Q: The target is a bacterial toxin.

Target sequence: MTLYVLRPRAQRDIEEIWDYTAATWSVAQAEAYIRQIQRSFEMLADDPRRGRNCEDIRAGYRRFRTGSHFIFYRTLEDGVDIVRILHQSMDFEQHL

Starting minibinder: SALEAKIIRLQKQAFLTIFEIENLEMKKNPSKETIARIAYLKKKHKALKKEIAFLQAILAALQQ

Computed backbone of the complex, before any changes:
């Protein structure tokens, strides 16, 4: 069985992304964008090697681009552990 | 407006409720507690959608 685990900080990242997107564009666009991110979680849970190693930032972490964000995660025995979802413009080392 | 802000807040809650339901439904052998939480969240979501529709109707009427 493959599944993803969304850490509390990543859950807050999702809420912040919803708020920003809804305020900037629309509720409908926020919902659609979060659905896109969720589909990326599911894809990574099925095939964790799709993301790139980010040894330059944190050992054992991988990252995967979805829209304007990167999903940072670790591989689990039967899925992935979603650590953060950070905007592509952010300094990842500072926020991980 | 205060009404518009409330509608948006409820829309966020409804969306996040569905998001949690879907995450919990991924579990292959859910505990009795997880099954009960899913049922609770489904009722909550239905109530939120109903409240949103009601408030949207009020907002539309006020804007005519």
């Amino acid at each position: 069985m493959t599944l993803y685990v969304l850490r509390p900080r990543a859950q807050r990242d999702i809420e912040e992304i919803w708020d920003y997107t809804a305020a900037t564009w629309s509720v409908a666009q926020a919902e659609a964008y979060i659905r896109q991110i969720q589909r990326s979680f599911e894809m990574l849970a099925d095939d964790p090697r799709r993301g790139r190693n980010c040894e330059d930032i944190r050992a054992g972490y991988r990252r995967f681009r979805t829209g304007s964000h990167f999903i940072f995660y670790r591989t689990l025995e039967d899925g992935v552990d979603i650590v953060r979802i950070l905007h592509q413009s952010m300094d990842f080392e500072q926020h991980l | 407006s205060a009404l518009e802000a409330k509608i948006i807040r409820l829309q966020k809650q409804a969306f996040l409720t569905i998001f949690e339901i879907e995450n919990l439904e991924m579990k292959k052998n859910p505990s009795k507690e997880t099954i009960a939480r899913i049922a609770y969240l489904k009722k909550k979501h239905k109530a939120l959608k109903k409240e949103i529709a009601f408030l949207q109707a009020i907002l539309a009427a006020l804007q005519q």

A: All structures and binding effects discussed here are computed predictions, not measurements.

Q: The first mutant is K27Y, at a binder loop lysine with no stable target contact. Would it help or hurt the interaction?

A: Neither, really: predicted binding is about the same. The tyrosine rests against target L3, and binder K12 picks up target E15, without evident benefit. The starting design remains the current lead.

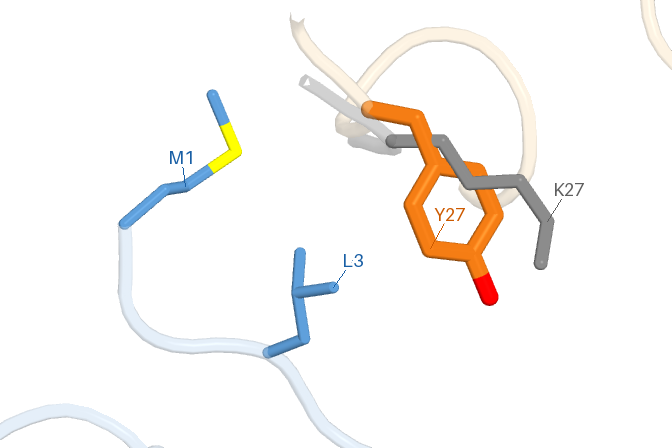
K27Y near target M1 and L3, with the old side chain gray, the new one orange and target residues blue. Here and below, any dashes link polar atoms that lie close in one sampled model; some don't hold up in repeat predictions, and the text doesn't count them.

Q: The binder's neighboring K28 also lacks a lasting contact. Would K28T bind less well than the current lead?

A: No, about as well in the prediction, so the lead stands. The threonine only grazes target M1, probably too lightly to matter.

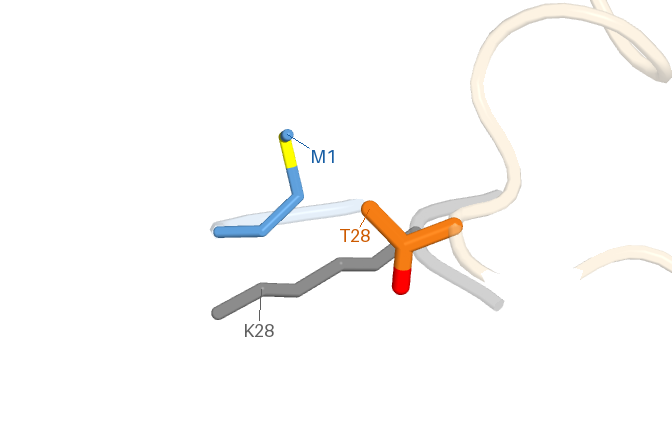
K28T beside target M1.

Q: In the binder's first helix, F15 lies against target W18, E31, I34 and R35, and F19 against target L6, I34 and Q38. Is F15N/F19V predicted to be an improvement?

A: No, a large step backward, with no reliable placement on the target. Small, polar asparagine and short valine presumably cannot cover the surface two aromatic rings did, though their separate effects are unknown.

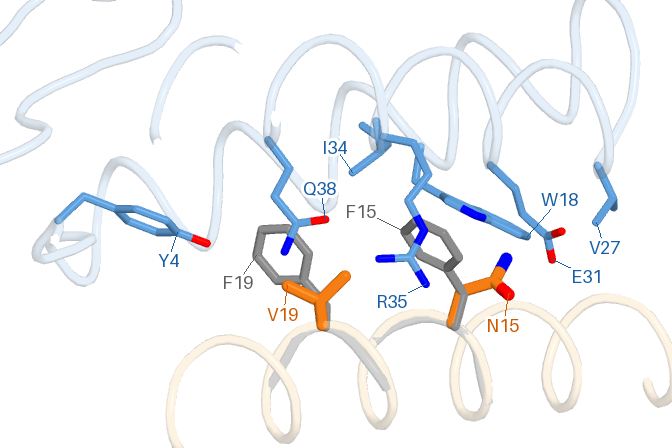
F15N/F19V laid onto the earlier design's pose, near target W18, I34 and Q38.

Q: Binder Q11 touches target V27, while binder K27 has no regular partner. Is Q11F/K27R worth synthesizing for tighter binding?

A: Probably not; predicted binding looks unchanged. Neither new side chain settles against the target, which suggests that the glutamine's contact is dispensable.

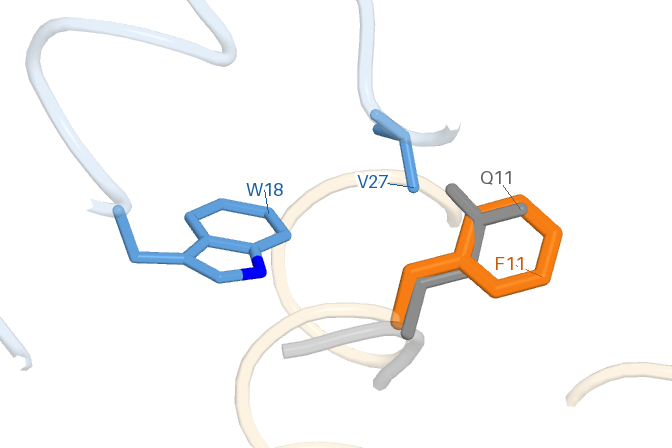
Q11F near target W18 and V27.

Q: F15Y/L16H alters the binder ring beside target W18 and I34, and the leucine touching target E15. Would it help or hurt?

A: It is predicted to hurt badly, and no dependable bound arrangement emerges. Both replacements add polar groups that may be costly to bury.

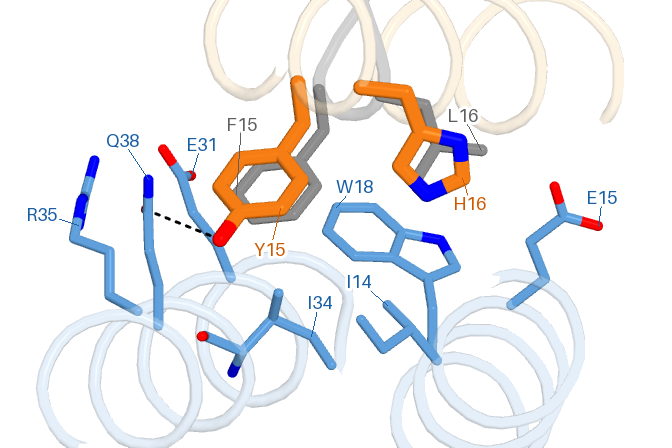
F15Y/L16H among target E15, W18 and I34.

Q: Binder K12 lies against target W18 and forms a salt bridge with target D19. Binder E22 has a salt bridge to target R35 and a hydrogen bond to target Q38. Would K12M/E22Q bind less well?

A: Yes, far less well, as modelled. The methionine meets target E15 and W18, the glutamine just brushes target Q38, and both salt bridges disappear, a plausible cause. Elsewhere, binder L16 shifts from target E15 to I14, and binder N23 meets target Y4 and hydrogen-bonds to its backbone, while binder I8 and M26 lose target V27 and Y4, respectively.

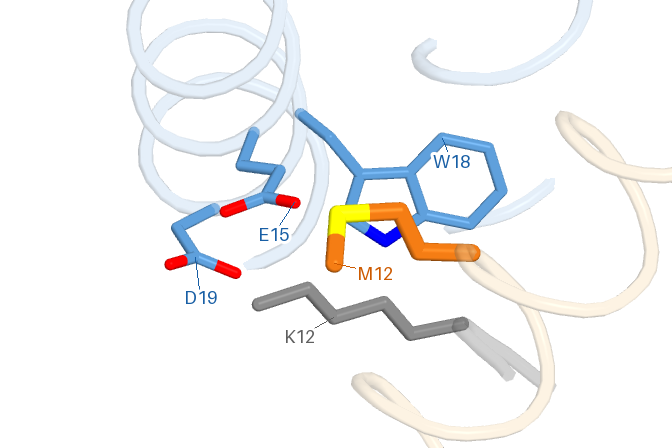
K12M with target E15, W18 and D19.

Q: Binder N23, late in the first helix, hardly reaches target Y4. Is N23V predicted to improve on the current lead?

A: No, it is roughly equal. Valine makes the same marginal contact, so a greasier side chain of similar reach seems to add nothing.

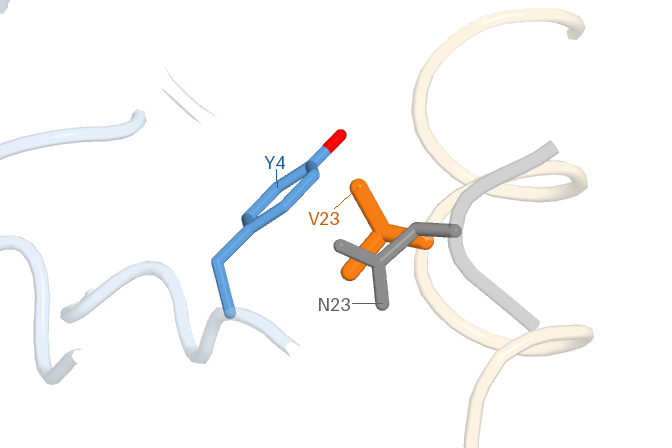
N23V beside target Y4.

Q: F15Y/L16N again changes the binder pair facing target E15, W18 and I34. Is it worth making for tighter binding?

A: No, it is expected to bind much worse, and its position on the target is uncertain. An added hydroxyl and an amide may suit this partly hydrophobic surface poorly.

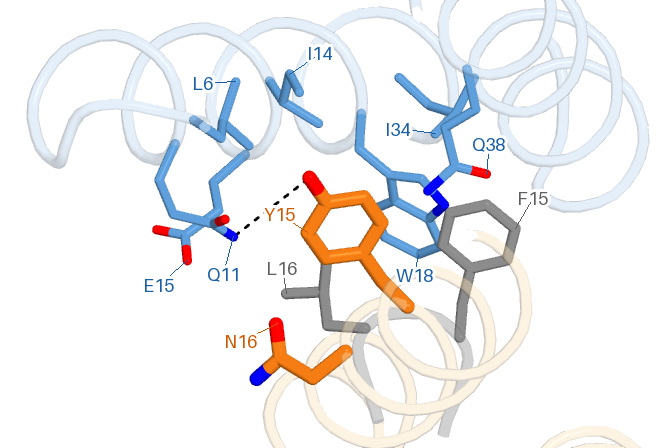
F15Y/L16N near target I14, E15, W18 and I34.

Q: Binder I8 leans on target V27, one helical turn from binder K12 at target W18 and D19. Would I8T/K12I help or hurt?

A: Hurt, severely, by prediction. There is no trustworthy pose to inspect, but threonine offers less hydrophobic surface and isoleucine cannot form a salt bridge, so either could contribute.

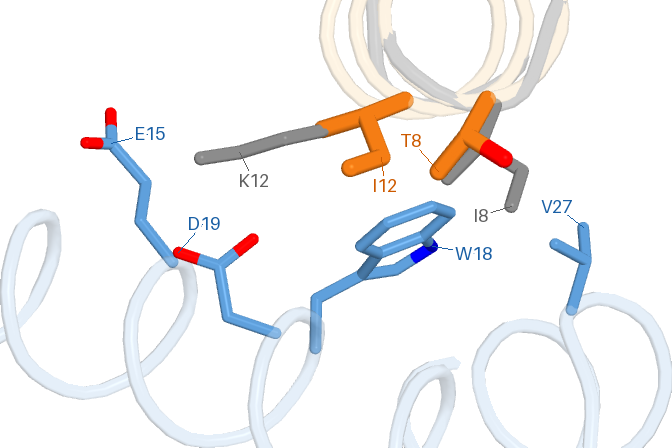
I8T/K12I overlaid on the earlier design's pose, with target W18, D19 and V27.

Q: Would F15M/L16S, replacing the binder's ring at target W18 and I34 and its leucine at target E15, bind less well?

A: Yes, predicted binding falls sharply, with no convincing docked structure. Methionine is hydrophobic but lacks a flat ring, and serine is small and polar, so together they probably leave too little packing.

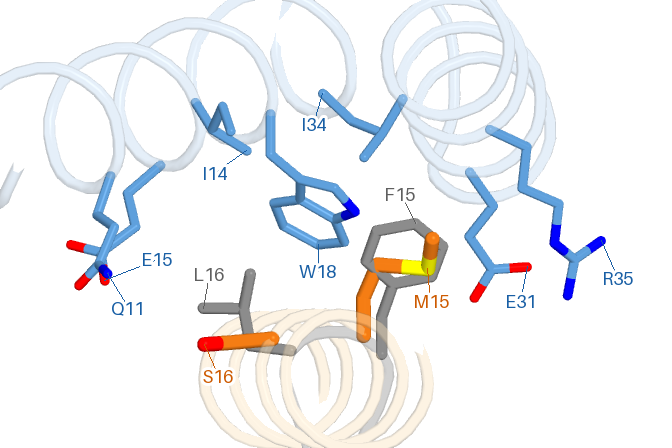
F15M/L16S beside target E15, W18 and I34.

Q: N23Q lengthens the binder asparagine that skims target Y4. Is it predicted to be an improvement?

A: Yes, an improvement. The glutamine sits against target L6, on a strand. Its extra methylene probably supplies reach that asparagine and valine both lack. This mutant becomes the current lead.

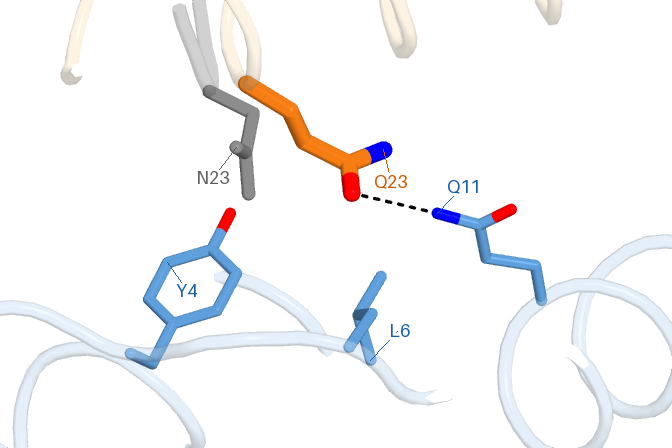
N23Q with target Y4, L6 and Q11.

Q: With N23Q carried forward, is F15Q/L16Y worth synthesizing? It replaces the binder residues covering target E15, W18, E31, I34 and R35.

A: No, it is predicted to bind far worse, and its contacts cannot be assigned reliably. Losing the ring at binder position 15 may cost more than a neighboring tyrosine can repay, or the tyrosine may itself fit badly.

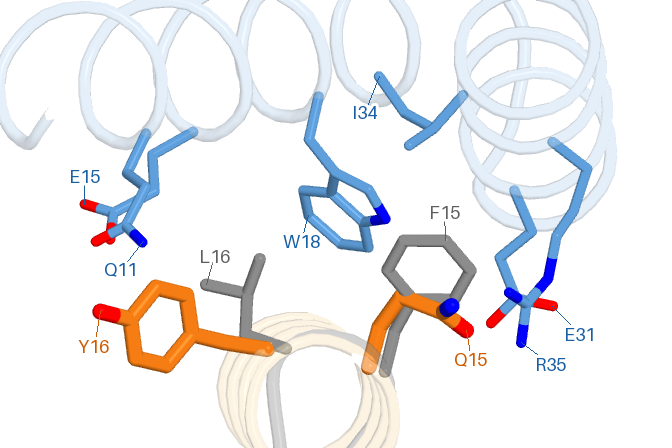
F15Q/L16Y placed on the earlier design's pose, near target E15, W18 and I34.

Q: K12D/F15M changes the binder lysine paired with target D19 and the phenylalanine against target W18 and I34. Help or hurt?

A: Hurt, by a wide computed margin, leaving no well-defined complex. Aspartate could be repelled by target E15 and D19, and methionine may fill the ring's space poorly. Every F15 replacement so far comes with a second change, so its own cost is not isolated.

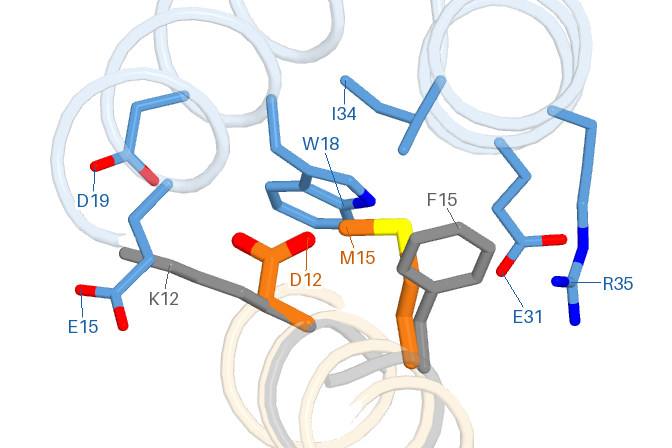
K12D/F15M superimposed on the earlier design's pose, with target E15, W18, D19 and I34.

Q: Binder L16 contacts target E15, and binder K27 still has no steady partner. Would L16F/K27Y bind less well than the current lead?

A: No, it is predicted to bind better, and both replacements are kept. The phenylalanine spreads across target I14, E15, W18 and I34, the tyrosine meets target L3, and binder K12 gains target E15. Since K27Y alone makes little difference in the starting design, broader packing by F16 is the likelier cause, though the two may cooperate.

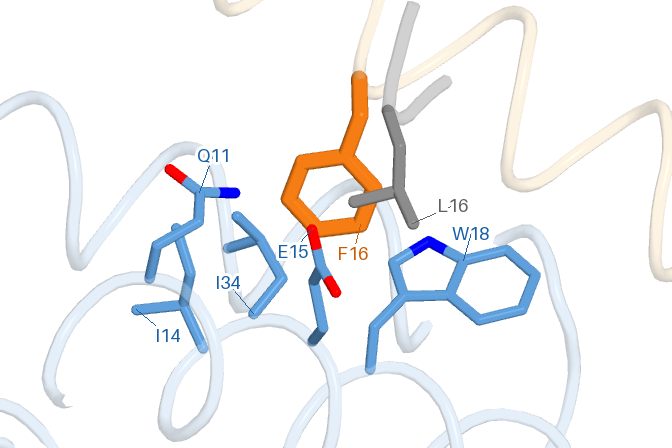
L16F among target I14, E15, W18 and I34.

Q: K12M/F16L removes that new ring and the binder lysine contacting target E15, W18 and D19. Is it predicted to be an improvement?

A: No, a major step backward. Methionine keeps target E15 and W18 but loses the D19 salt bridge, and leucine scarcely reaches target I14 and E15. Binder I8 also loses target W18, and binder M26 loses target Y4. Lost charge pairing and thinner packing could both be responsible.

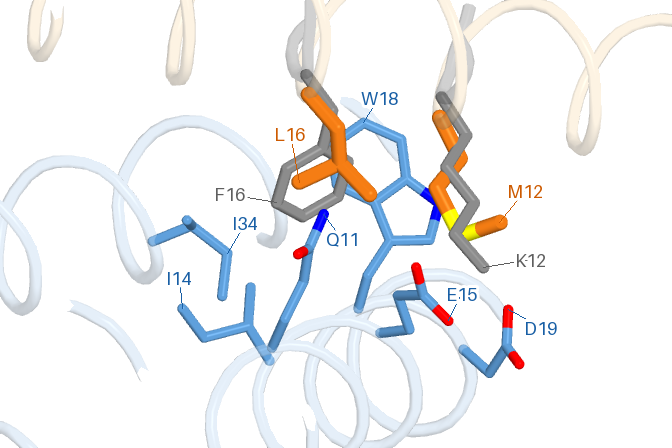
K12M/F16L near target I14, E15, W18 and D19.

Q: Binder E22 bonds with target R35 and Q38, and binder M26 rests on target L3 and Y4. Is E22D/M26I worth making for tighter binding?

A: Probably not; computed binding looks unchanged, so the lead stays. Isoleucine keeps both strand contacts. The shorter aspartate loses the salt bridge and only brushes target Q38, which gains a backbone hydrogen bond involving binder F19. Those changes may offset one another.

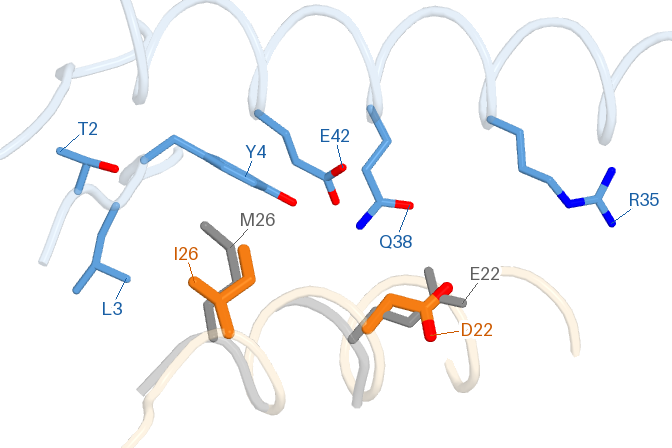
E22D/M26I with target L3, Y4, R35 and Q38.

Q: Binder I18 makes glancing contact with target R35, the salt-bridge partner of binder E22. Would I18Q/E22D help or hurt?

A: Help, according to the prediction, making this the current lead. The glutamine has no persistent target contact, and the aspartate just grazes target Q38. The backbone hydrogen bond between binder F19 and target Q38 appears again, binder M26 gains target E42, and binder K28 loses target M1. The new side chains' own contacts do not explain the gain, and neither replacement can be credited alone.

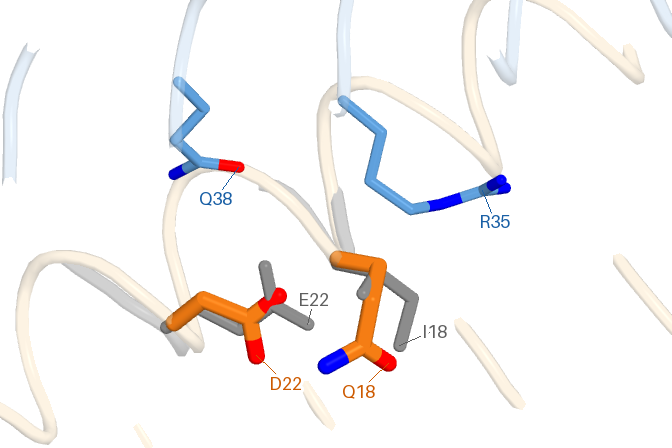
I18Q/E22D beside target R35 and Q38.

Q: Which design ranks best overall?

A: The one carrying L16F/I18Q/E22D/N23Q/K27Y. It is predicted to bind far better than the start, with a confidently modelled interface.

Its sequence: SALEAKIIRLQKQAFFTQFEIDQLEMYKNPSKETIARIAYLKKKHKALKKEIAFLQAILAALQQ

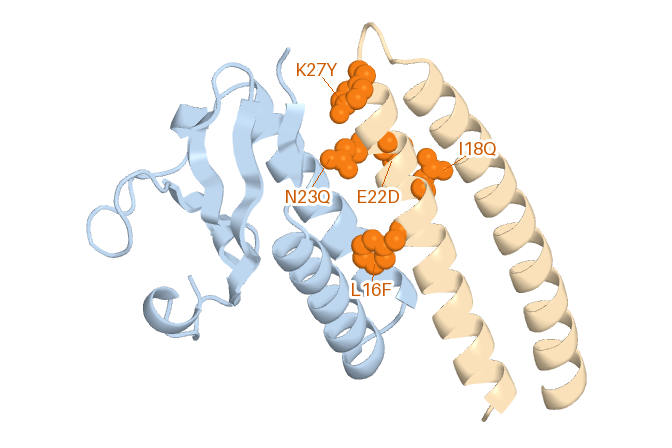
The final complex, with the target pale blue, the binder pale orange and side chains that differ from the start as orange spheres.

Q: What does this target want from a binder?

A: The predictions favor a helix with phenylalanines at binder positions 15, 16 and 19, together covering target L6, I14, W18, I34 and F41. Beside them, they favor a lysine at 12 to pair with target D19, and hydrophobic I8 against target W18 and V27.

Along the target's strand, they favor the reach of glutamine at binder position 23, which in the final model hydrogen-bonds to the backbone of target Y4. Methionine or isoleucine at 26 covers target L3 and Y4. Binder positions 11, 27 and 28 look tolerant, and 22 can do without its salt bridge when it is aspartate, favorably so alongside glutamine at 18.

They argue against replacing binder F15, shrinking F16 or F19, putting polar side chains at 16, or removing the positive charge at 12, although each of these warnings rests on paired replacements.